# Mutating a minibinder against CitB

The target is the transcriptional regulatory protein CitB from Gammaproteobacteria.

Target sequence: MDSITTLIVEDEPMLAEILVDTIKLFPQFSIVGIADKLESAKKQIRLYQPQLILLDNFLPDGKGIDLIRHTISTNYTGRIIFHYRRQS

Starting binder: MSIKEKLKALVRALMKLQAEFTNEEYEYGFGPDLERDEDGERVFFVVFYRVPKDAGQLDKLEAIEEIAVLRVPASAPVAEMVARVRREAERRQ

Predicted structure:
């Protein structure tokens, strides 16, 4: 069974580490990268063509919706799942 | 158990819950976060939510329905926090 290539978009290192460690418990997923900001996420989507993106809705250089707009403009066909955070 | 280990256990359980509850109408998910209180102490939050599958990708963030908001560490054990999330998700069915 082929694994689902996954990009994690999360700017907080401890949360990113937790996500990586937890996702590794599920063999159907394969982590191809971690992006801590919007610019890095755009580059890694192009580079890795991930099948799944776990996306924080707030990033230091933009919002999660800005990444969604980028994926539409570049015809990305994978899935995006939000790490929804409440704006405080 | 450390806060990091509690968060890992919680995230693992919530990943299973989101897969269990996701159906033809709704995609379930969660978002952990880290903030600091007035004393500089780290406070972890987790929001468990759902979003209609028929929402356009640009509309999904605004269509999110919050199911539960968990403050971590609470005095409650991880299993109790997960049971609360399950009850709230079941109430929407």
């Amino acid at each position: 069974m082929d694994s689902i290539t996954t990009l994690i978009v999360e700017d907080e290192p401890m949360l990113a580490e937790i996500l990586v460690d937890t996702i590794k418990l599920f063999p159907q997923f394969s982590i191809v990268g971690i992006a801590d900001k919007l610019e890095s996420a755009k580059k890694q989507i192009r580079l890795y063509q991930p099948q799944l993106i776990l996306l924080d809705n707030f990033l230091p250089d933009g919002k999660g919706i800005d990444l969604i707009r980028h994926t539409i403009s570049t015809n990305y066909t994978g899935r995006i799942i939000f790490h929804y955070r409440r704006q405080s | 158990m450390s806060i990091k280990e509690k968060l890992k256990a919680l995230v693992r359980a919530l990943m299973k819950l989101q897969a269990e509850f996701t159906n033809e109408e709704y995609e379930y998910g969660f978002g952990p976060d880290l903030e600091r209180d007035e004393d500089g102490e780290r406070v972890f939050f987790v929001v468990f939510y759902r979003v209609p599958k028929d929402a356009g990708q640009l509309d999904k963030l605004e269509a999110i329905e919050e199911i539960a908001v968990l403050r971590v560490p609470a005095s409650a054990p991880v299993a109790e926090m997960v049971a609360r999330v399950r009850r709230e998700a079941e109430r929407r069915q």

All structures and effects on binding described here are computed predictions, not measurements.

## E35I

Binder E35, on the first strand, only grazes target R86 and S88. With isoleucine in its place, predicted affinity is about the same, and the starting design stays. I35 makes no lasting contact, but there was apparently little to lose.

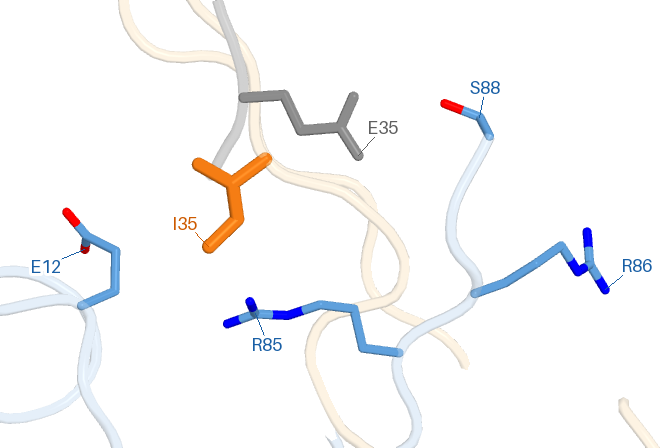
E35I near target R85, R86 and S88, with the old side chain gray, the new one orange and target residues blue. Dashes in these pictures mark polar contacts in a single prediction; some don't hold up in repeat predictions, and the text doesn't count them.

## K4L, K8Y, L58E and K60A

On the binder's first helix, K4 and K8 form salt bridges with target E17 and D21. On its second, L58 rests against target I65, I68 and I72, and K60 against F82.

This candidate is predicted to bind far more weakly and is dropped. It cannot be placed reliably on the target. Removing the salt bridges and putting a charge among isoleucines could both contribute.

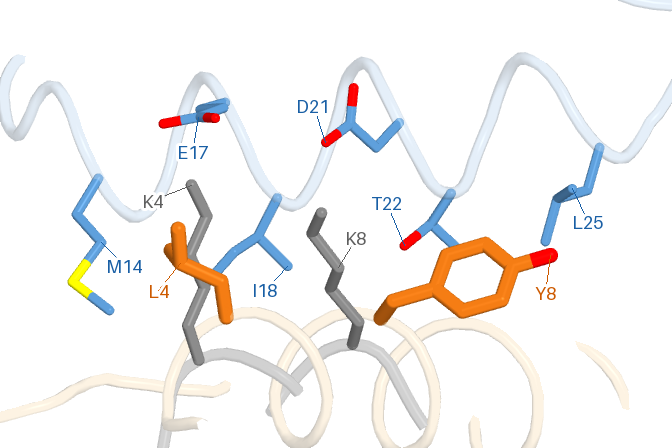
K4L and K8Y, overlaid on the earlier design's pose, near target M14, E17, I18 and D21.

## A19Q and F45W

Neither A19, on the binder's first helix, nor F45, on its second strand, consistently touches the target. Computed binding goes up, and both mutations are kept. Q19 only brushes target Q28 and W45 has no regular partner, so the contacts do not explain the gain.

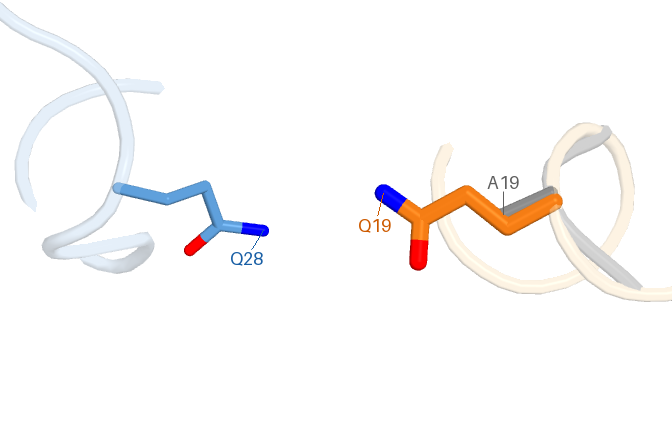
A19Q beside target Q28.

## E27D

E27, on the binder's first strand, forms a salt bridge with target R79 and leans on I81. Shortening it to aspartate leaves predicted affinity essentially unchanged, and the mutation is not adopted. D27 keeps the bridge but loses I81, suggesting that charge matters more here than length.

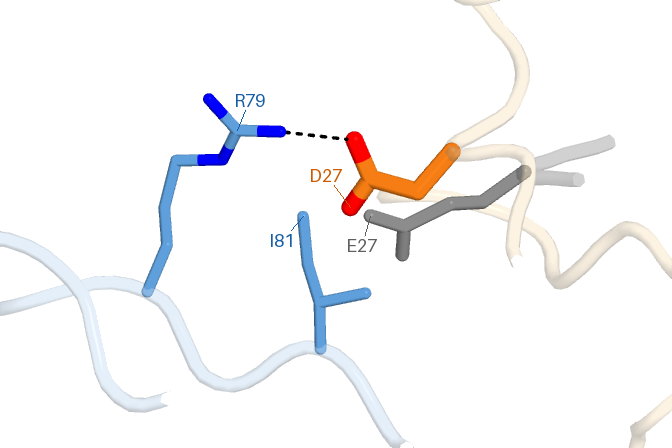
E27D with target R79 and I81.

## R12Q

Binder R12, on the first helix, lies against target L25 and F26. Glutamine is predicted to stabilize the complex and is carried forward. Q12 sits against target T22 and L25, where a shorter, neutral side chain may better suit the uncharged surface. Binder Q19 also gains contact with target F29.

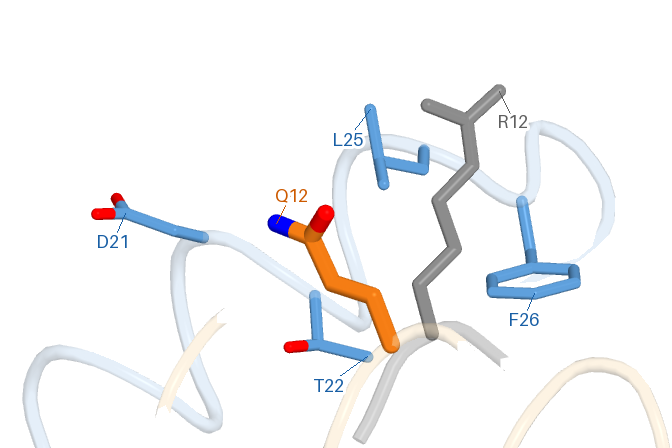
R12Q among target D21, T22, L25 and F26.

## M15F, P32A, D33R and Q57N

Binder M15, on the first helix, touches target T22, F26 and F29. On the first strand, P32 hydrogen-bonds through its backbone to target H83, and D33 pairs with target R85. Q57, on the second helix, contacts target I80 and the backbone of G78.

The candidate is predicted to bind more tightly and becomes the best design so far. F15 additionally reaches target I23, perhaps filling this hydrophobic patch better. A32 keeps the H83 bond, and binder F30 gains a backbone hydrogen bond with target Y84. However, N57 loses the G78 bond, and R33 brings a like charge near target R85. No single mutation can take the credit.

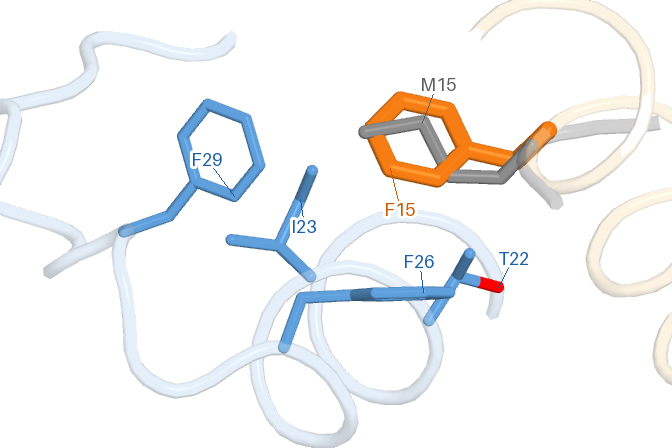
M15F among target T22, I23, F26 and F29.

## E27D and Y49G

Binder E27 pairs with target R79, while Y49, on the second strand, lies against target F82 and Y84 and hydrogen-bonds to the F82 backbone. Predicted affinity decreases sharply, and neither mutation is kept.

D27 retains its salt bridge, but G49 loses touch with the target, and several hydrogen bonds elsewhere disappear. Since E27D alone made little difference earlier, removing the tyrosine is the likely cause.

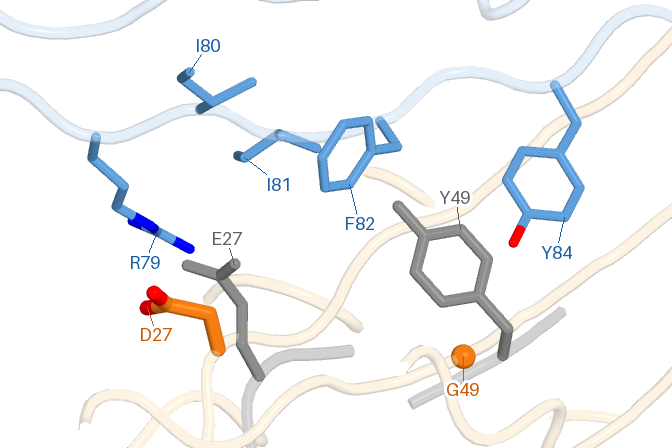
E27D and Y49G with target R79, I81, F82 and Y84.

## E27G and A32M

Binder E27 contacts target R79 and I81, and the backbone of A32 bonds to target H83. These mutations are predicted to destabilize the complex greatly and are discarded.

G27 cannot form the salt bridge, M32 merely skims H83, and the backbone bond between binder F30 and target Y84 is gone. Lost charge, added bulk or both could be responsible.

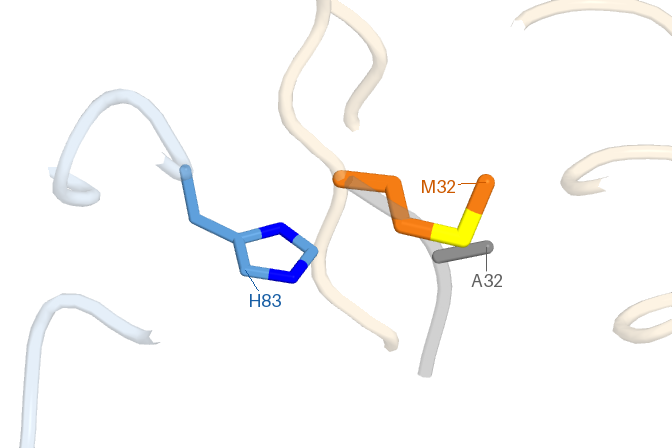
A32M beside target H83.

## F15W, F30Y, L58I and I64V

Binder F15 occupies the patch around target F26, F30 lies on target H83, L58 meets target I65 and I68, and loop residue I64 touches target Y84. Computed binding hardly moves, so the best design so far stands.

W15 also reaches target L54, I58 trades target I65 for I72, and Y30 and V64 keep the existing contacts. Exchanges that preserve aromatic or aliphatic character seem tolerated, though opposing effects could cancel.

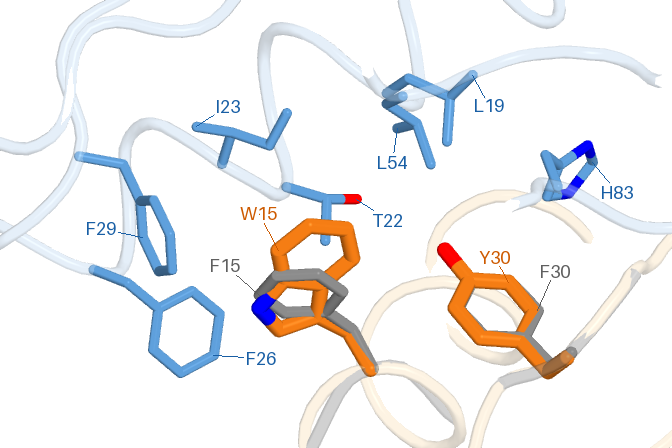
F15W and F30Y with target I23, F26, F29, L54 and H83.

## S2T, E27L, A63M and E66L

Binder S2 and A63 have no regular target partners. E27 pairs with target R79, and E66, on the third strand, pairs with target R86 and hydrogen-bonds to Y84. The candidate is predicted to bind much more weakly and is set aside.

L27 retains only target I81, while T2, M63 and L66 make no lasting contact. Leucine cannot replace either glutamate's polar interactions, which may account for the decline.

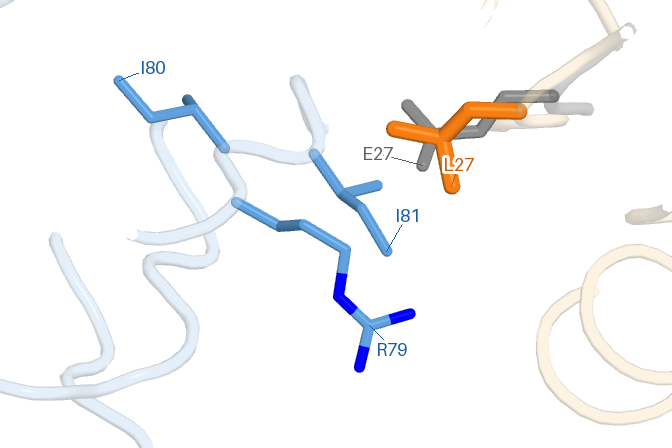
E27L near target R79, I80 and I81.

## Q18E and E66D

Binder Q18, on the first helix, just reaches target I81, while E66 engages target Y84 and R86. Computed binding goes down steeply, and the pair is rejected.

E18 settles against I81, but D66 only grazes Y84, and binder F30 and A32 lose their backbone bonds to the target. Aspartate may be too short, or the new charge beside hydrophobic I81 may be costly.

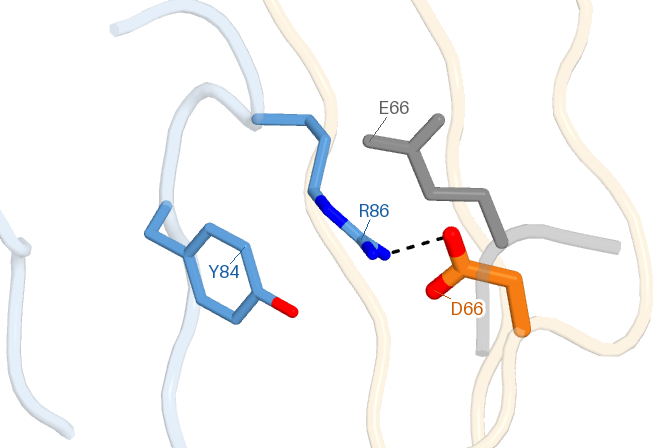
E66D with target Y84 and R86.

## L7F, E27Y, G31Y and A32V

Binder L7, on the first helix, touches target I18. Along the first strand, E27 pairs with target R79, G31 skims target H83 and Y84, and A32 bonds to H83. There is a large decrease in predicted affinity, and none of the mutations is retained.

F7 and Y31 touch more of the target, yet the R79 salt bridge and the backbone bonds at binder positions 30 and 32 vanish. Extra surface contact apparently cannot compensate for a disturbed strand.

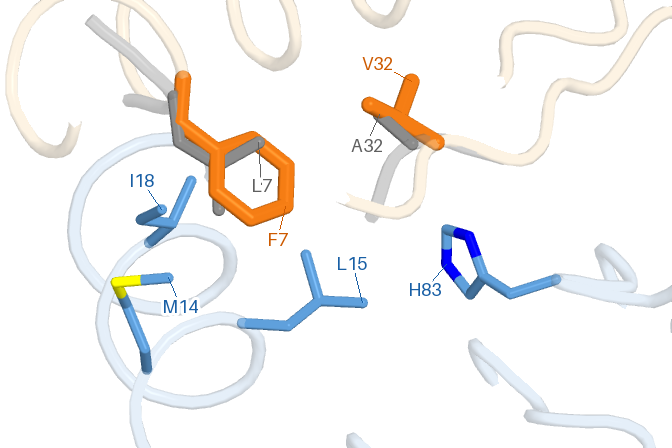
L7F and A32V with target M14, L15, I18 and H83.

## I64M

I64, in the loop after the binder's second helix, rests on target Y84. With methionine, predicted affinity increases, making this the best design so far.

M64 still touches Y84, but its surroundings rearrange. Binder W45 now meets target Y84 and R85, and E35 forms a salt bridge with target R86, while binder E66 largely lets go. A flexible, unbranched side chain may allow a better fit around Y84.

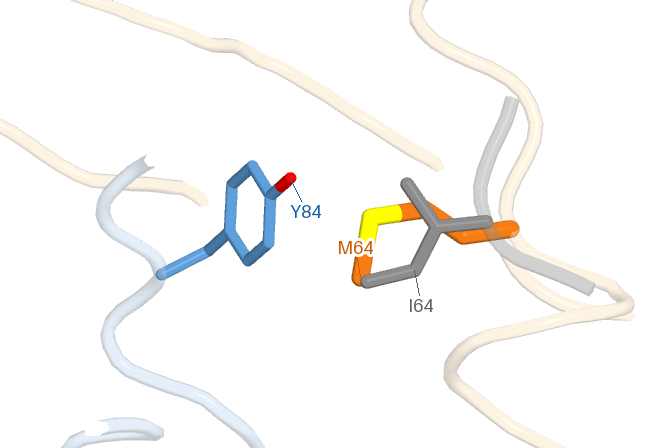
I64M beside target Y84.

## L7F, K8H and E66G

Binder L7 and K8 both touch target I18, K8 also pairs with target D21, and E66 now only brushes target Y84. The mutations are predicted to destabilize the complex severely and are abandoned.

No reliable bound arrangement emerges, so the cause is uncertain. As with the candidate containing K8Y, losing the lysine opposite D21 is one possibility.

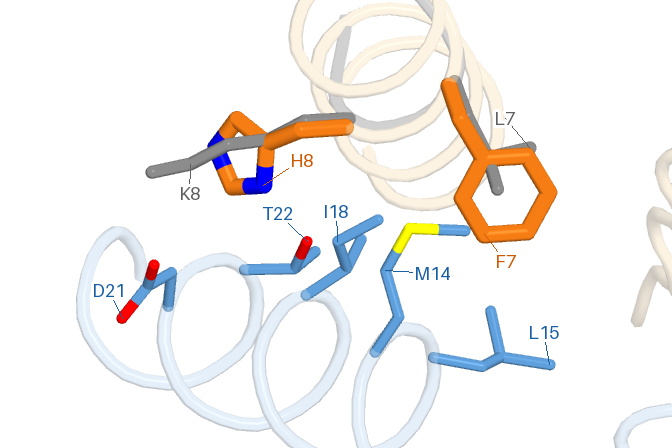
K8H and L7F, overlaid on the earlier design's pose, near target M14, L15, I18 and D21.

## A32L

Binder A32 contacts target H83 through a backbone hydrogen bond. With leucine, the binder is predicted to bind far more weakly, so alanine stays.

L32 only grazes target H83 and Y84. Binder positions 30 and 32 lose their backbone bonds, and R33 loses a salt bridge to target E10. This single mutation echoes the candidates with methionine and valine here: a projecting side chain probably keeps the strand from approaching closely, whereas alanine and proline's compact ring fit.

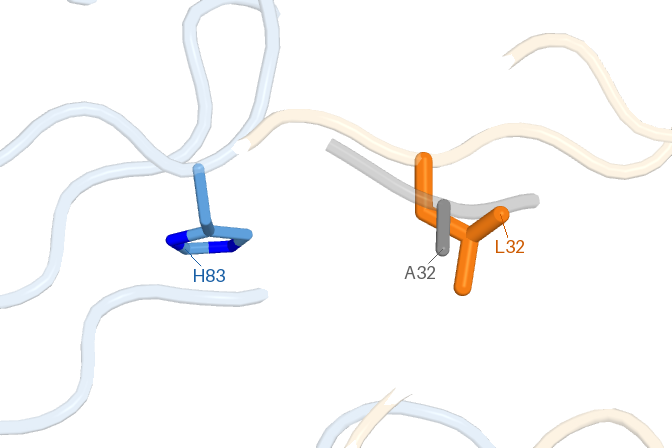
A32L beside target H83.

## K53R, K60I and A63R

K60, on the binder's second helix, hydrogen-bonds to the backbone of target I80, while nearby K53 and A63 make no persistent contact. Computed binding goes up, and all three mutations are carried forward.

I60 nestles against target R79, I80 and F82, and neither new arginine engages the target. Binder A55 and N57 gain hydrogen bonds to R79, although E35 loses its salt bridge and L58 some contacts. Hydrophobic packing by I60 is a plausible reason, but it is not tested alone.

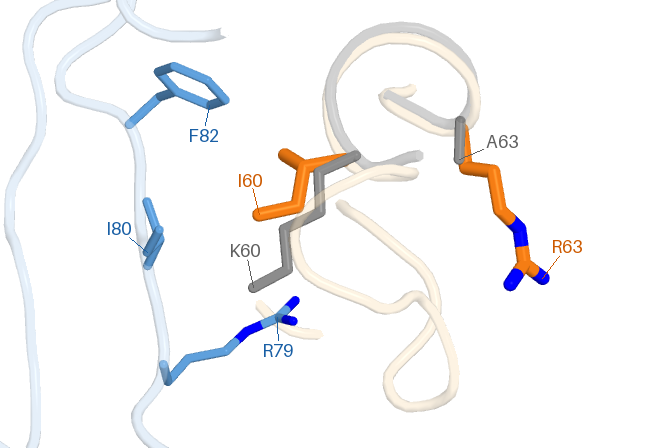
K60I and A63R with target R79, I80 and F82.

## K16R, Q18V, E66K and R71T

On the binder's first helix, K16 lies on target F26 and Q18 skims target I81. On its third strand, E66 brushes target Y84 and R71 has no regular partner. The set is predicted to stabilize the complex and is kept.

R16 stays on F26, V18 loses contact, and T71 grazes target R86. K66 lies against Y84 and hydrogen-bonds to it, and binder E35 regains its bridge to R86. Reach and hydrogen bonding may matter more than negative charge at position 66, though the mutations' effects cannot be separated.

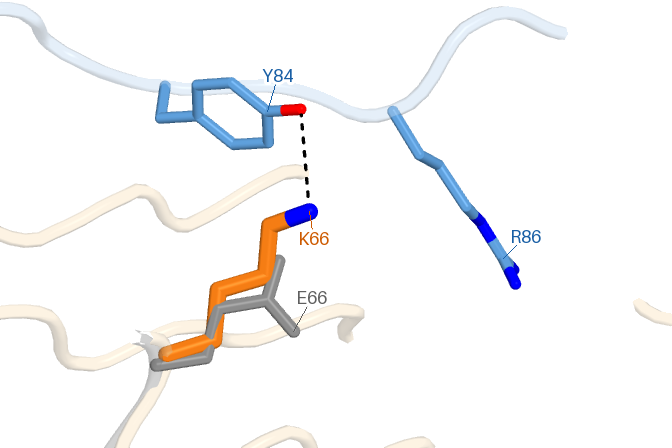
E66K with target Y84 and R86.

## What the predictions favor

The best design overall is predicted to bind far more tightly than the starting binder, and its interface is modelled with confidence.

Final sequence: MSIKEKLKALVQALFRLVQEFTNEEYEYGFGARLERDEDGERVFWVVFYRVPRDAGNLDILERMEKIAVLTVPASAPVAEMVARVRREAERRQ

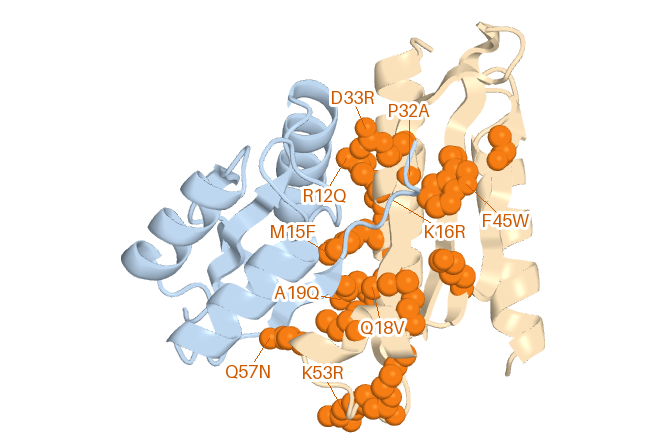
The final complex, with the target pale blue, the binder pale orange and side chains that differ from the start as orange spheres.

On the binder's first helix, the predictions favor lysines at 4 and 8 opposite target E17 and D21, with hydrophobic L7 and V11 over target I18. Glutamine is preferred to arginine at 12, and an aromatic ring at 15 suits the patch formed by target T22, I23, F26 and F29.

Much of the remaining interface follows target R79 through R86. Here the favored binder has an acid at 27 for R79, backbone hydrogen bonds from 30 and 32, and a small residue at 32. Binder Y49 supplies both a ring and a hydrogen bond to target F82, with hydrophobic I60 and L61 alongside and L58 on target I68. Binder W45, flexible M64 and a long polar side chain at 66 surround target Y84.

The clearest things to avoid are bulk at binder position 32 and removal of Y49. Losing the charges at 4, 8 or 27, placing a charge at 58, and making 66 short or nonpolar also accompany large drops in predicted affinity, though only in combination with other mutations.